The target was a four-helix bundle protein.

Target sequence: MGNFNNRFGFENLEVYQLALDMTAEIYRVTAAFPKTEQYRLSDQICRAATSIALNIAEGRGRGTDKDFCRFLHNARGSLLEALAGLQIAVRLGFLEASAYEALNDHAGRLNAKINALISTLKQD

Starting minibinder sequence: DELIEEVREWLSAFRKLREILEAFLARAEAEGSPEAAASTAQQLRRVDERIESLEERLRRLEANQ

Predicted starting complex, target first:
């Protein structure tokens, strides 16, 4: 029927909460980046991180599984963009490898939950 | 009921995102990054629209209790 999002409301909120935790962590680590032109990288990473949460929330409000899946794929794209920026930051010496490893582990958990939601939507 | 609680939890989650975005906007303005400030302000508007929508939905649900 038309109540798919209500059935997955709790799971969607859990994925959104995990995205928020990652976004807050990314905001904190990028605050330590050098203030020179590297703030452009910080902006890129932070914007990608907030887009993960926004795409999950936007998809939650859609009335069809197809639209929700589209937003979840967009969220995954934003997650990869944030990780790519963090990898660049490590190579430039702005971010410690251990801090990146923690964020990468968080991203792995988030990616797994996004994939599980996508898989559930395709099985309906 | 569970629907009212779900809306309250989503509203709380969006308010947390708003706090993060406000902090990033302040940082972008302090660093003199007009592109970052404009981008963050746009994300804040999207979040504020969602918060307003959820607040209205919550008011309707509570009025029907």
């Amino acid at each position: 029927m038309g109540n798919f999002n209500n059935r997955f409301g709790f799971e969607n909120l859990e994925v959104y909460q995990l995205a928020l935790d990652m976004t807050a962590e990314i905001y904190r680590v990028t605050a330590a980046f050098p203030k020179t032109e590297q703030y452009r990288l910080s902006d890129q990473i932070c914007r990608a991180a907030t887009s993960i949460a926004l795409n999950i929330a936007e998809g939650r409000g859609r009335g069809t599984d197809k639209d929700f899946c589209r937003f979840l794929h967009n969220a995954r794209g934003s997650l990869l963009e944030a990780l790519a920026g963090l990898q660049i930051a490590v190579r430039l010496g702005f971010l410690e490898a251990s801090a990146y490893e923690a964020l990468n582990d968080h991203a792995g958990r988030l990616n797994a939950k996004i994939n599980a939601l996508i898989s559930t939507l395709k099985q309906d | 009921d569970e629907l009212i609680e779900e809306v309250r939890e989503w509203l709380s989650a969006f308010r947390k995102l708003r706090e993060i975005l406000e902090a990033f906007l302040a940082r972008a303005e302090a660093e003199g990054s007009p592109e970052a400030a404009a981008s963050t302000a746009q994300q804040l508007r999207r979040v504020d629209e969602r918060i307003e929508s959820l607040e209205e939905r919550l008011r309707r649900l509570e009025a029907n209790q």

All structures and outcomes below came from computational prediction, and none was measured in an experiment.

## Round 1: E6A and F14M

With E6A and F14M in the binder's first helix, the modelled interface deteriorated. Ala6 lost the salt bridge that glutamate had made with target Arg60. Met14 lay against target Leu54 instead of Ala57, and the binder shifted. Either substitution could have been responsible, and neither was kept.

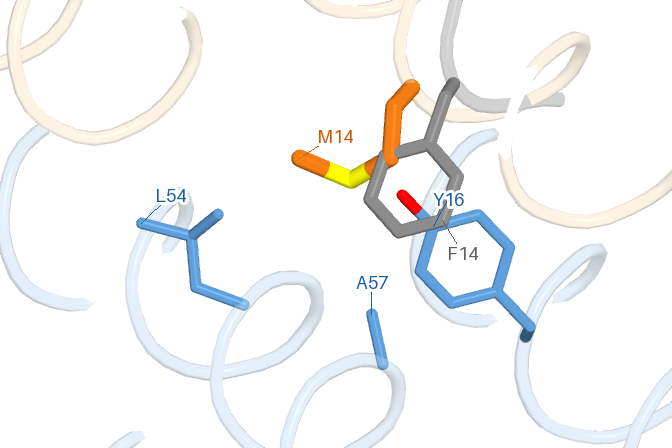
F14M near target Tyr16, Leu54 and Ala57, with the old side chain in gray, the new one in orange and target residues in blue. These views use one predicted model apiece and draw its polar contacts as dashes; the description keeps to bonds found in a majority of the models.

## Round 2: F24L

F24L, in the first helix, was predicted to bind more tightly and became the working design. Leucine retained phenylalanine's contacts with target Tyr27 and Cys46 but not Asp43, while binder Gln43 gained a hydrogen bond to target Ser51. The smaller hydrophobic side chain may have let the helices settle together better.

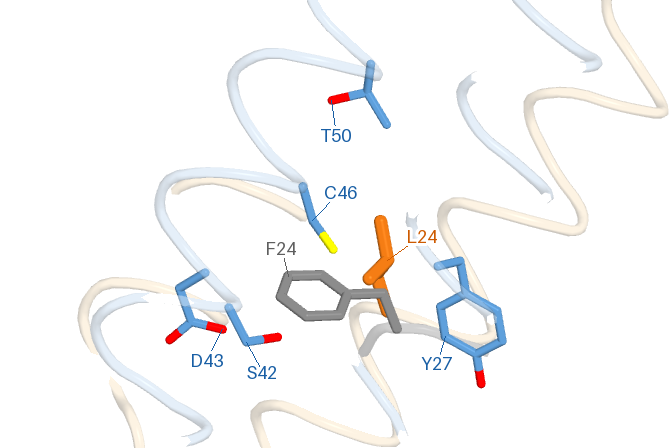
F24L beside target Tyr27, Asp43 and Cys46.

## Round 3: K16R and R57E

The calculation favored K16R in the first helix with R57E in the second, and both were carried forward. Lys16 had only grazed target Leu20, whereas arginine rested against it and formed a salt bridge with Asp21. Arg57 had lacked a stable partner, but glutamate paired with target Arg60. Both added complementary charge, although their contributions could not be separated.

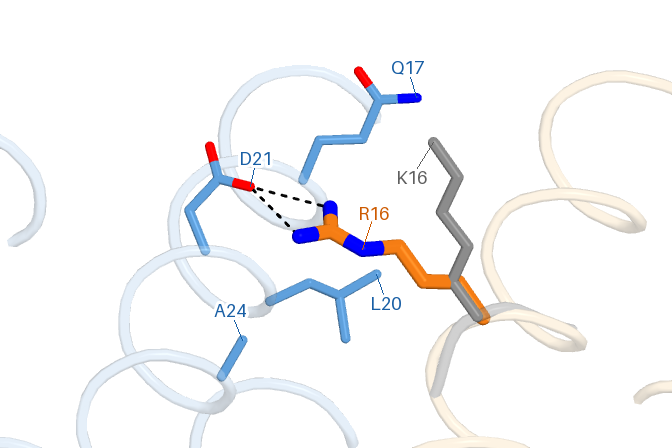
K16R beside target Leu20 and Asp21.

## Round 4: E9Q and S39M

Combining E9Q in the first helix with S39M in the second gave much weaker predicted binding, and the pair was dropped. Gln9 touched target Leu13 as glutamate had, and Met39 lost serine's marginal contact with target Arg47. Elsewhere, the salt bridge from binder Glu6 to target Arg60 disappeared. The small local changes did not explain so large a loss.

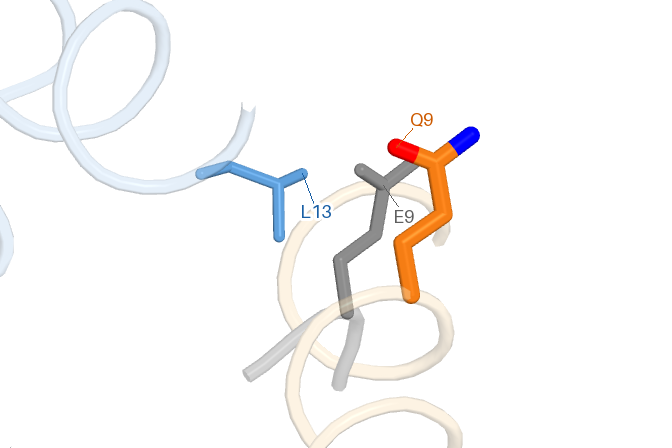
E9Q beside target Leu13.

## Round 5: L21N

L21N, in the first helix, was strongly disfavored and was not retained. Leucine had packed against target Thr50, which asparagine hardly reached, and binder Gln43 lost its hydrogen bonds to target Thr50 and Ser51. A hydrophobic residue here probably supported both the direct contact and the nearby polar ones.

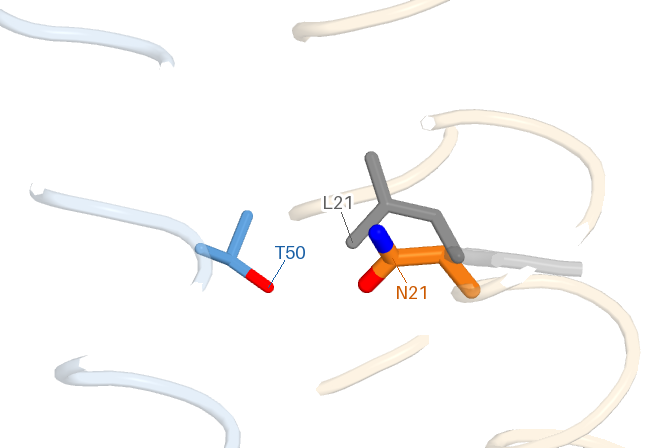
L21N beside target Thr50.

## Round 6: L54K

The modelled interface deteriorated sharply with L54K in the second helix, so the working design stood. Leucine had only brushed target Arg60, and lysine made no lasting contact. The binder nevertheless moved, and its Trp10 left target Asn12 and Leu13. Leucine may have helped hold the binder's own helices in place.

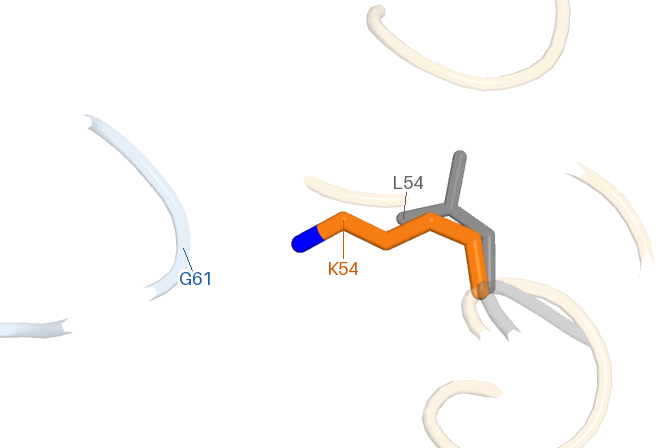
L54K near target Gly61, with the old binder superimposed on the new pose.

## Round 7: L17F and Q42G

The design carrying L17F and Q42G was predicted to bind more tightly and became the working design. In the first helix, Phe17 kept leucine's contacts with target Leu20, Thr50, Ala53 and Leu54 and extended to Tyr16. Position 42, in the second helix, had no stable target contact before or after. Better filling of this largely hydrophobic patch was a plausible cause, although L17F was not tested alone.

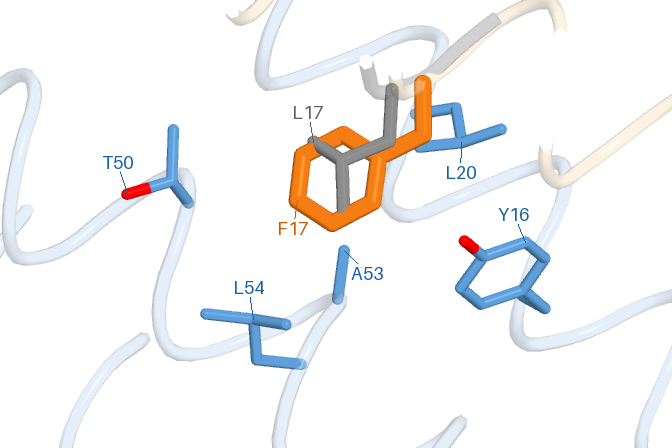
L17F among target Tyr16, Leu20, Thr50, Ala53 and Leu54.

## Round 8: Q43F

Q43F, in the second helix, weakened predicted binding considerably and was discarded. Glutamine had hydrogen-bonded to target Thr50 and lain against Leu54. Phenylalanine touched both but could not supply the bond, and binder Leu21 lost contact with Thr50. In this design, the added bulk apparently did not compensate.

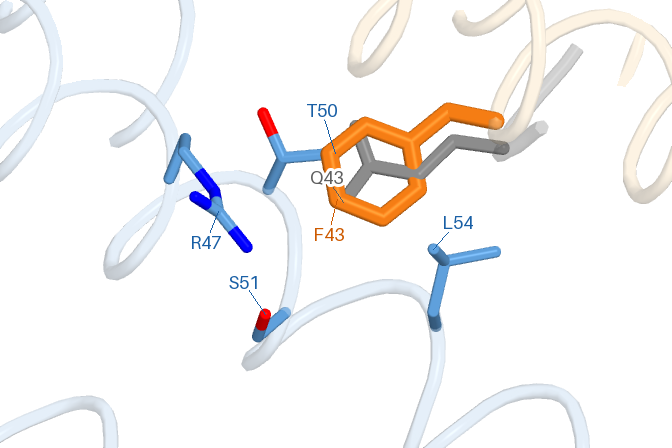
Q43F beside target Thr50 and Leu54.

## Round 9: F14N

The calculation strongly disfavored F14N in the first helix, and phenylalanine stayed. Its ring had covered target Tyr16 and Ala57. The variant could not be placed reliably on the target, so its contacts were unknown, but losing that packing with nothing to compensate may have mattered.

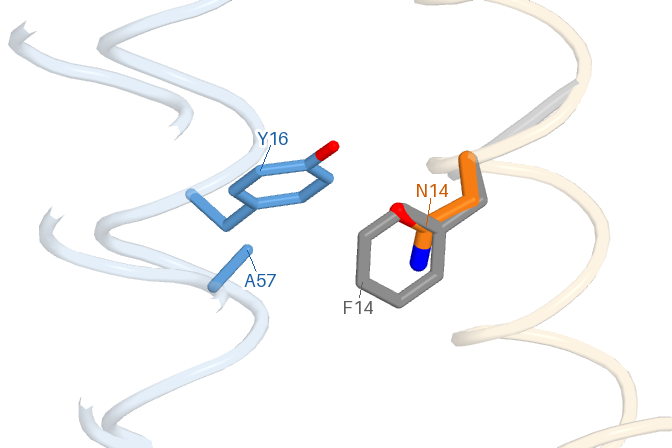
F14N near target Tyr16 and Ala57, with the variant superimposed on the earlier design's pose.

## Round 10: A13L and S33D

With A13L in the first helix and S33D in the loop, the binder was predicted to bind more weakly, and the pair was set aside. Leu13 extended alanine's contact with target Tyr16 to Gln17 and Leu20. Asp33 hydrogen-bonded to target Tyr39, but replaced serine's bond to target Asp43 with a nearby like charge. Repulsion may have outweighed the added packing.

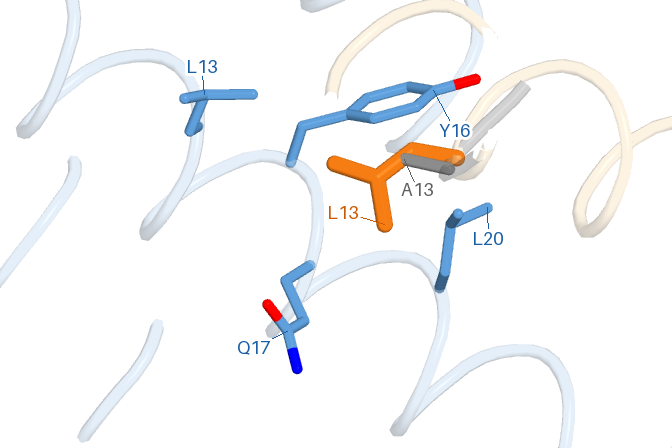
A13L beside target Tyr16, Gln17 and Leu20.

## Round 11: A36L and Q43L

The modelled interface deteriorated greatly with A36L and Q43L, both in the second helix, and neither was kept. Ala36 had sat against target Asp43, and binder Gln43 had hydrogen-bonded to target Thr50. No reliable placement emerged for the variant, so crowding at position 36 and loss of the bond remained only possible explanations.

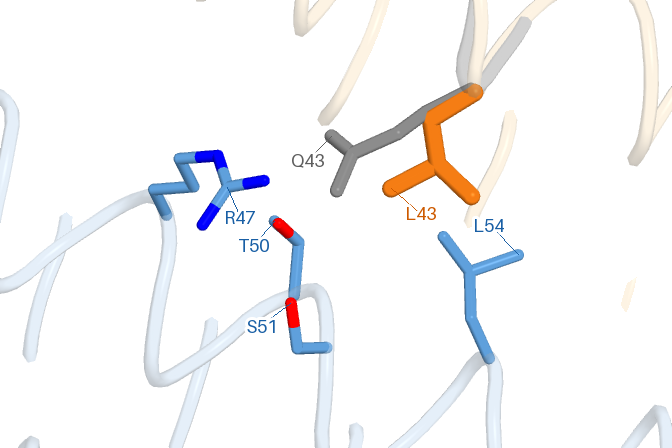
Q43L near target Thr50 and Leu54, with the variant superimposed on the earlier design's pose.

## Round 12: A23F and S33H

A23F in the first helix, together with S33H in the loop, was disfavored and left the working design unchanged. Phe23 touched only target Tyr27, as alanine had. His33 leaned on target Tyr39 and gave up serine's hydrogen bond to Asp43, which may have contributed to the decline.

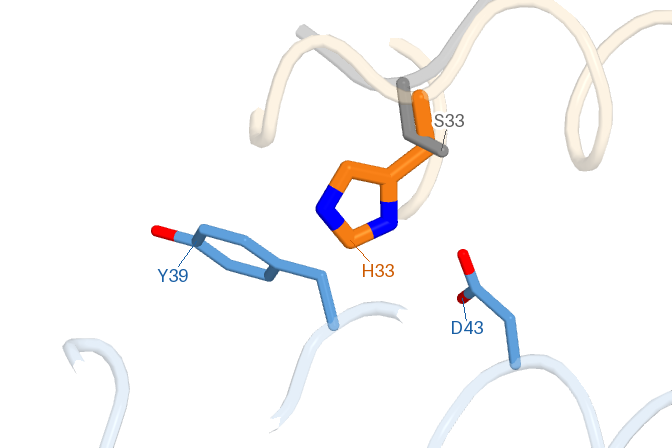
S33H beside target Tyr39 and Asp43.

## Round 13: I20W

Predicted binding was much weaker with I20W in the first helix, so isoleucine remained. Tryptophan added target Leu20 to the existing contact with Ala24. However, binder Phe17 lost target Tyr16, and binder Arg27 lost its hydrogen bond to the backbone of target Tyr27. The large ring probably displaced its neighbors.

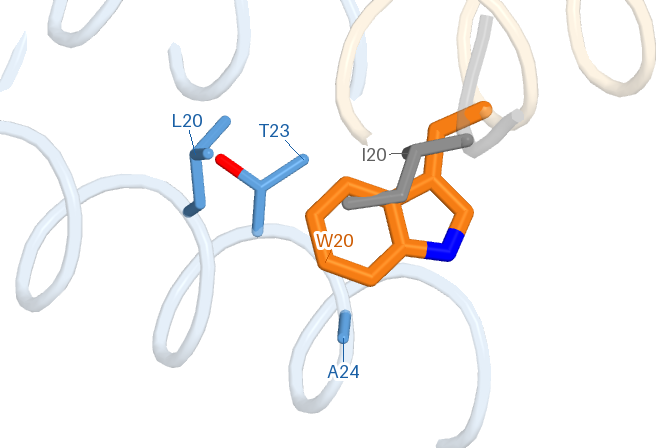
I20W beside target Leu20, Thr23 and Ala24.

## Round 14: E6W and R27M

E6W and R27M, at opposite ends of the first helix, were strongly disfavored and were dropped. Trp6 lay against target Gly9, Phe10 and Arg60 but lacked glutamate's salt bridge. Met27 still touched target Tyr27, but lost arginine's contact with Ala31 and its hydrogen bonds to Thr30 and the Tyr27 backbone. Hydrophobic contact seemed a poor replacement at one or both sites.

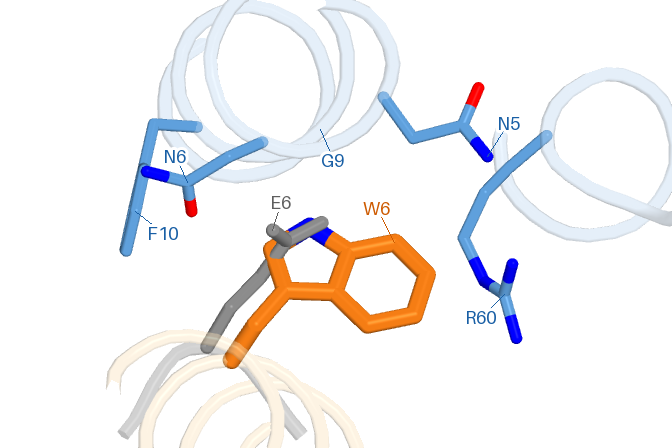
E6W near target Gly9, Phe10 and Arg60.

## Round 15: A13L and F14D

The modelled interface improved with A13L and F14D in the first helix, and both entered the working design. Leu13 again reached target Tyr16, Gln17 and Leu20. Asp14 exchanged phenylalanine's packing for a hydrogen bond to target Tyr16, while binder Arg50 took up contact with target Ala57 and bonded to its backbone. These replacements may explain the contrast with F14N, although neither substitution was tested alone.

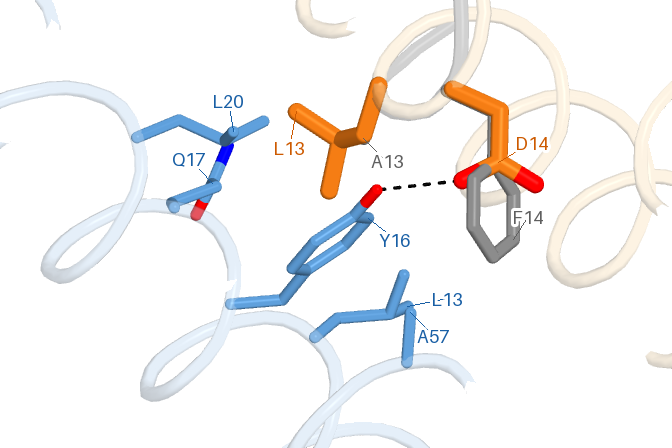
A13L and F14D near target Tyr16, Gln17, Leu20 and Ala57.

## Round 16: I20L and S33D

I20L in the first helix with S33D in the loop was predicted to bind more weakly and was not adopted. Binder Leu20 kept isoleucine's contact with target Ala24 and added Thr23 and Tyr27. Asp33 again traded serine's hydrogen bond to target Asp43 for a like charge nearby, and binder Ala36 lost contact with that residue. The repeated decline cast suspicion on S33D.

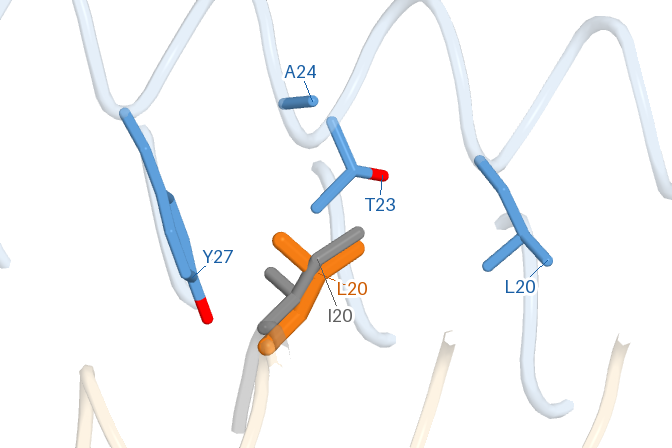
I20L beside target Thr23, Ala24 and Tyr27.

## Round 17: I20L and Q43F

Pairing I20L with Q43F left predicted binding about the same, and the working design was retained. Binder Leu20 touched target Tyr27 as well as Ala24. Phe43 again lacked the hydrogen bond to target Thr50, but now reached Arg47 alongside Thr50 and Leu54. The contrast with round 8 suggested that the cost of Q43F depended on the surrounding sequence.

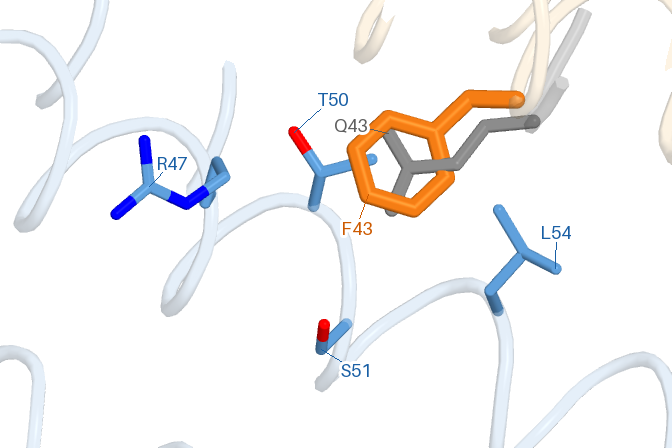
Q43F beside target Arg47, Thr50 and Leu54.

## Round 18: L3A and E31T

With L3A and E31T in the first helix, the modelled interface was essentially unchanged, and neither was carried forward. Position 3 had no stable target contact in either form. Thr31 removed glutamate's like charge near target Asp43 but loosened its contact with target Tyr39, effects that may have cancelled.

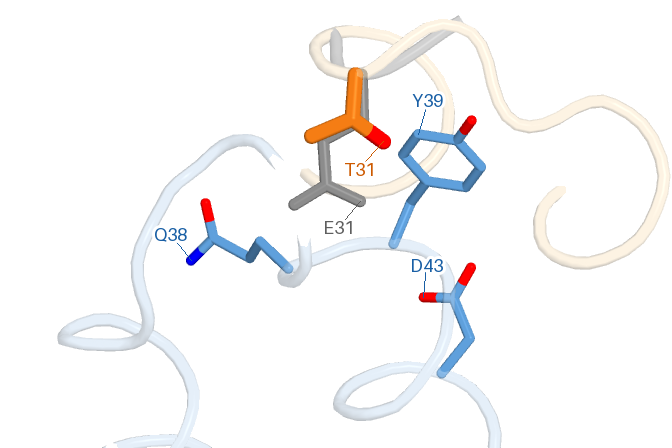
E31T near target Gln38, Tyr39 and Asp43.

## Final design

The best design came from round 15 and carried A13L, F14D, K16R, L17F, F24L, Q42G and R57E. It was predicted to bind much more tightly than the starting design, with a confidently modelled interface.

Final sequence: DELIEEVREWLSLDRRFREILEALLARAEAEGSPEAAASTAGQLRRVDERIESLEEELRRLEANQ

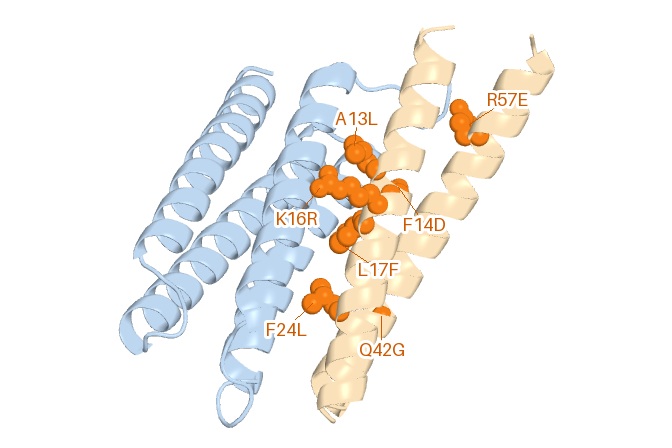
The final complex, with the target in pale blue, the binder in pale orange and side chains that differ from the start as orange spheres.

The predictions favored a hydrophobic face on the binder's first helix. Trp10, Leu13 and Phe17 gathered around target Tyr16, with Phe17 also reaching Leu20, Thr50, Ala53 and Leu54. Medium-sized aliphatic residues suited binder positions 20, 21 and 24, facing target Ala24, Thr50 and Tyr27, respectively.

Around this face, the favored designs had matching polar partners: binder Glu6 for target Arg60, Arg16 for Asp21, Arg27 for Thr30 and the Tyr27 backbone, Ser33 for Asp43, and Gln43 for Thr50. Binder Asp14 bonded to target Tyr16, but was favored only in combination with Leu13.

The calculation disfavored tryptophan at binder position 20, asparagine at 14 or 21, and lysine at 54. It also disfavored every pair that removed Glu6, Arg27 or Ser33, including both that put another acid at position 33 beside target Asp43. Replacing binder Gln43 was at best neutral, and larger side chains were often disfavored when existing hydrogen bonds or salt bridges were lost along the way.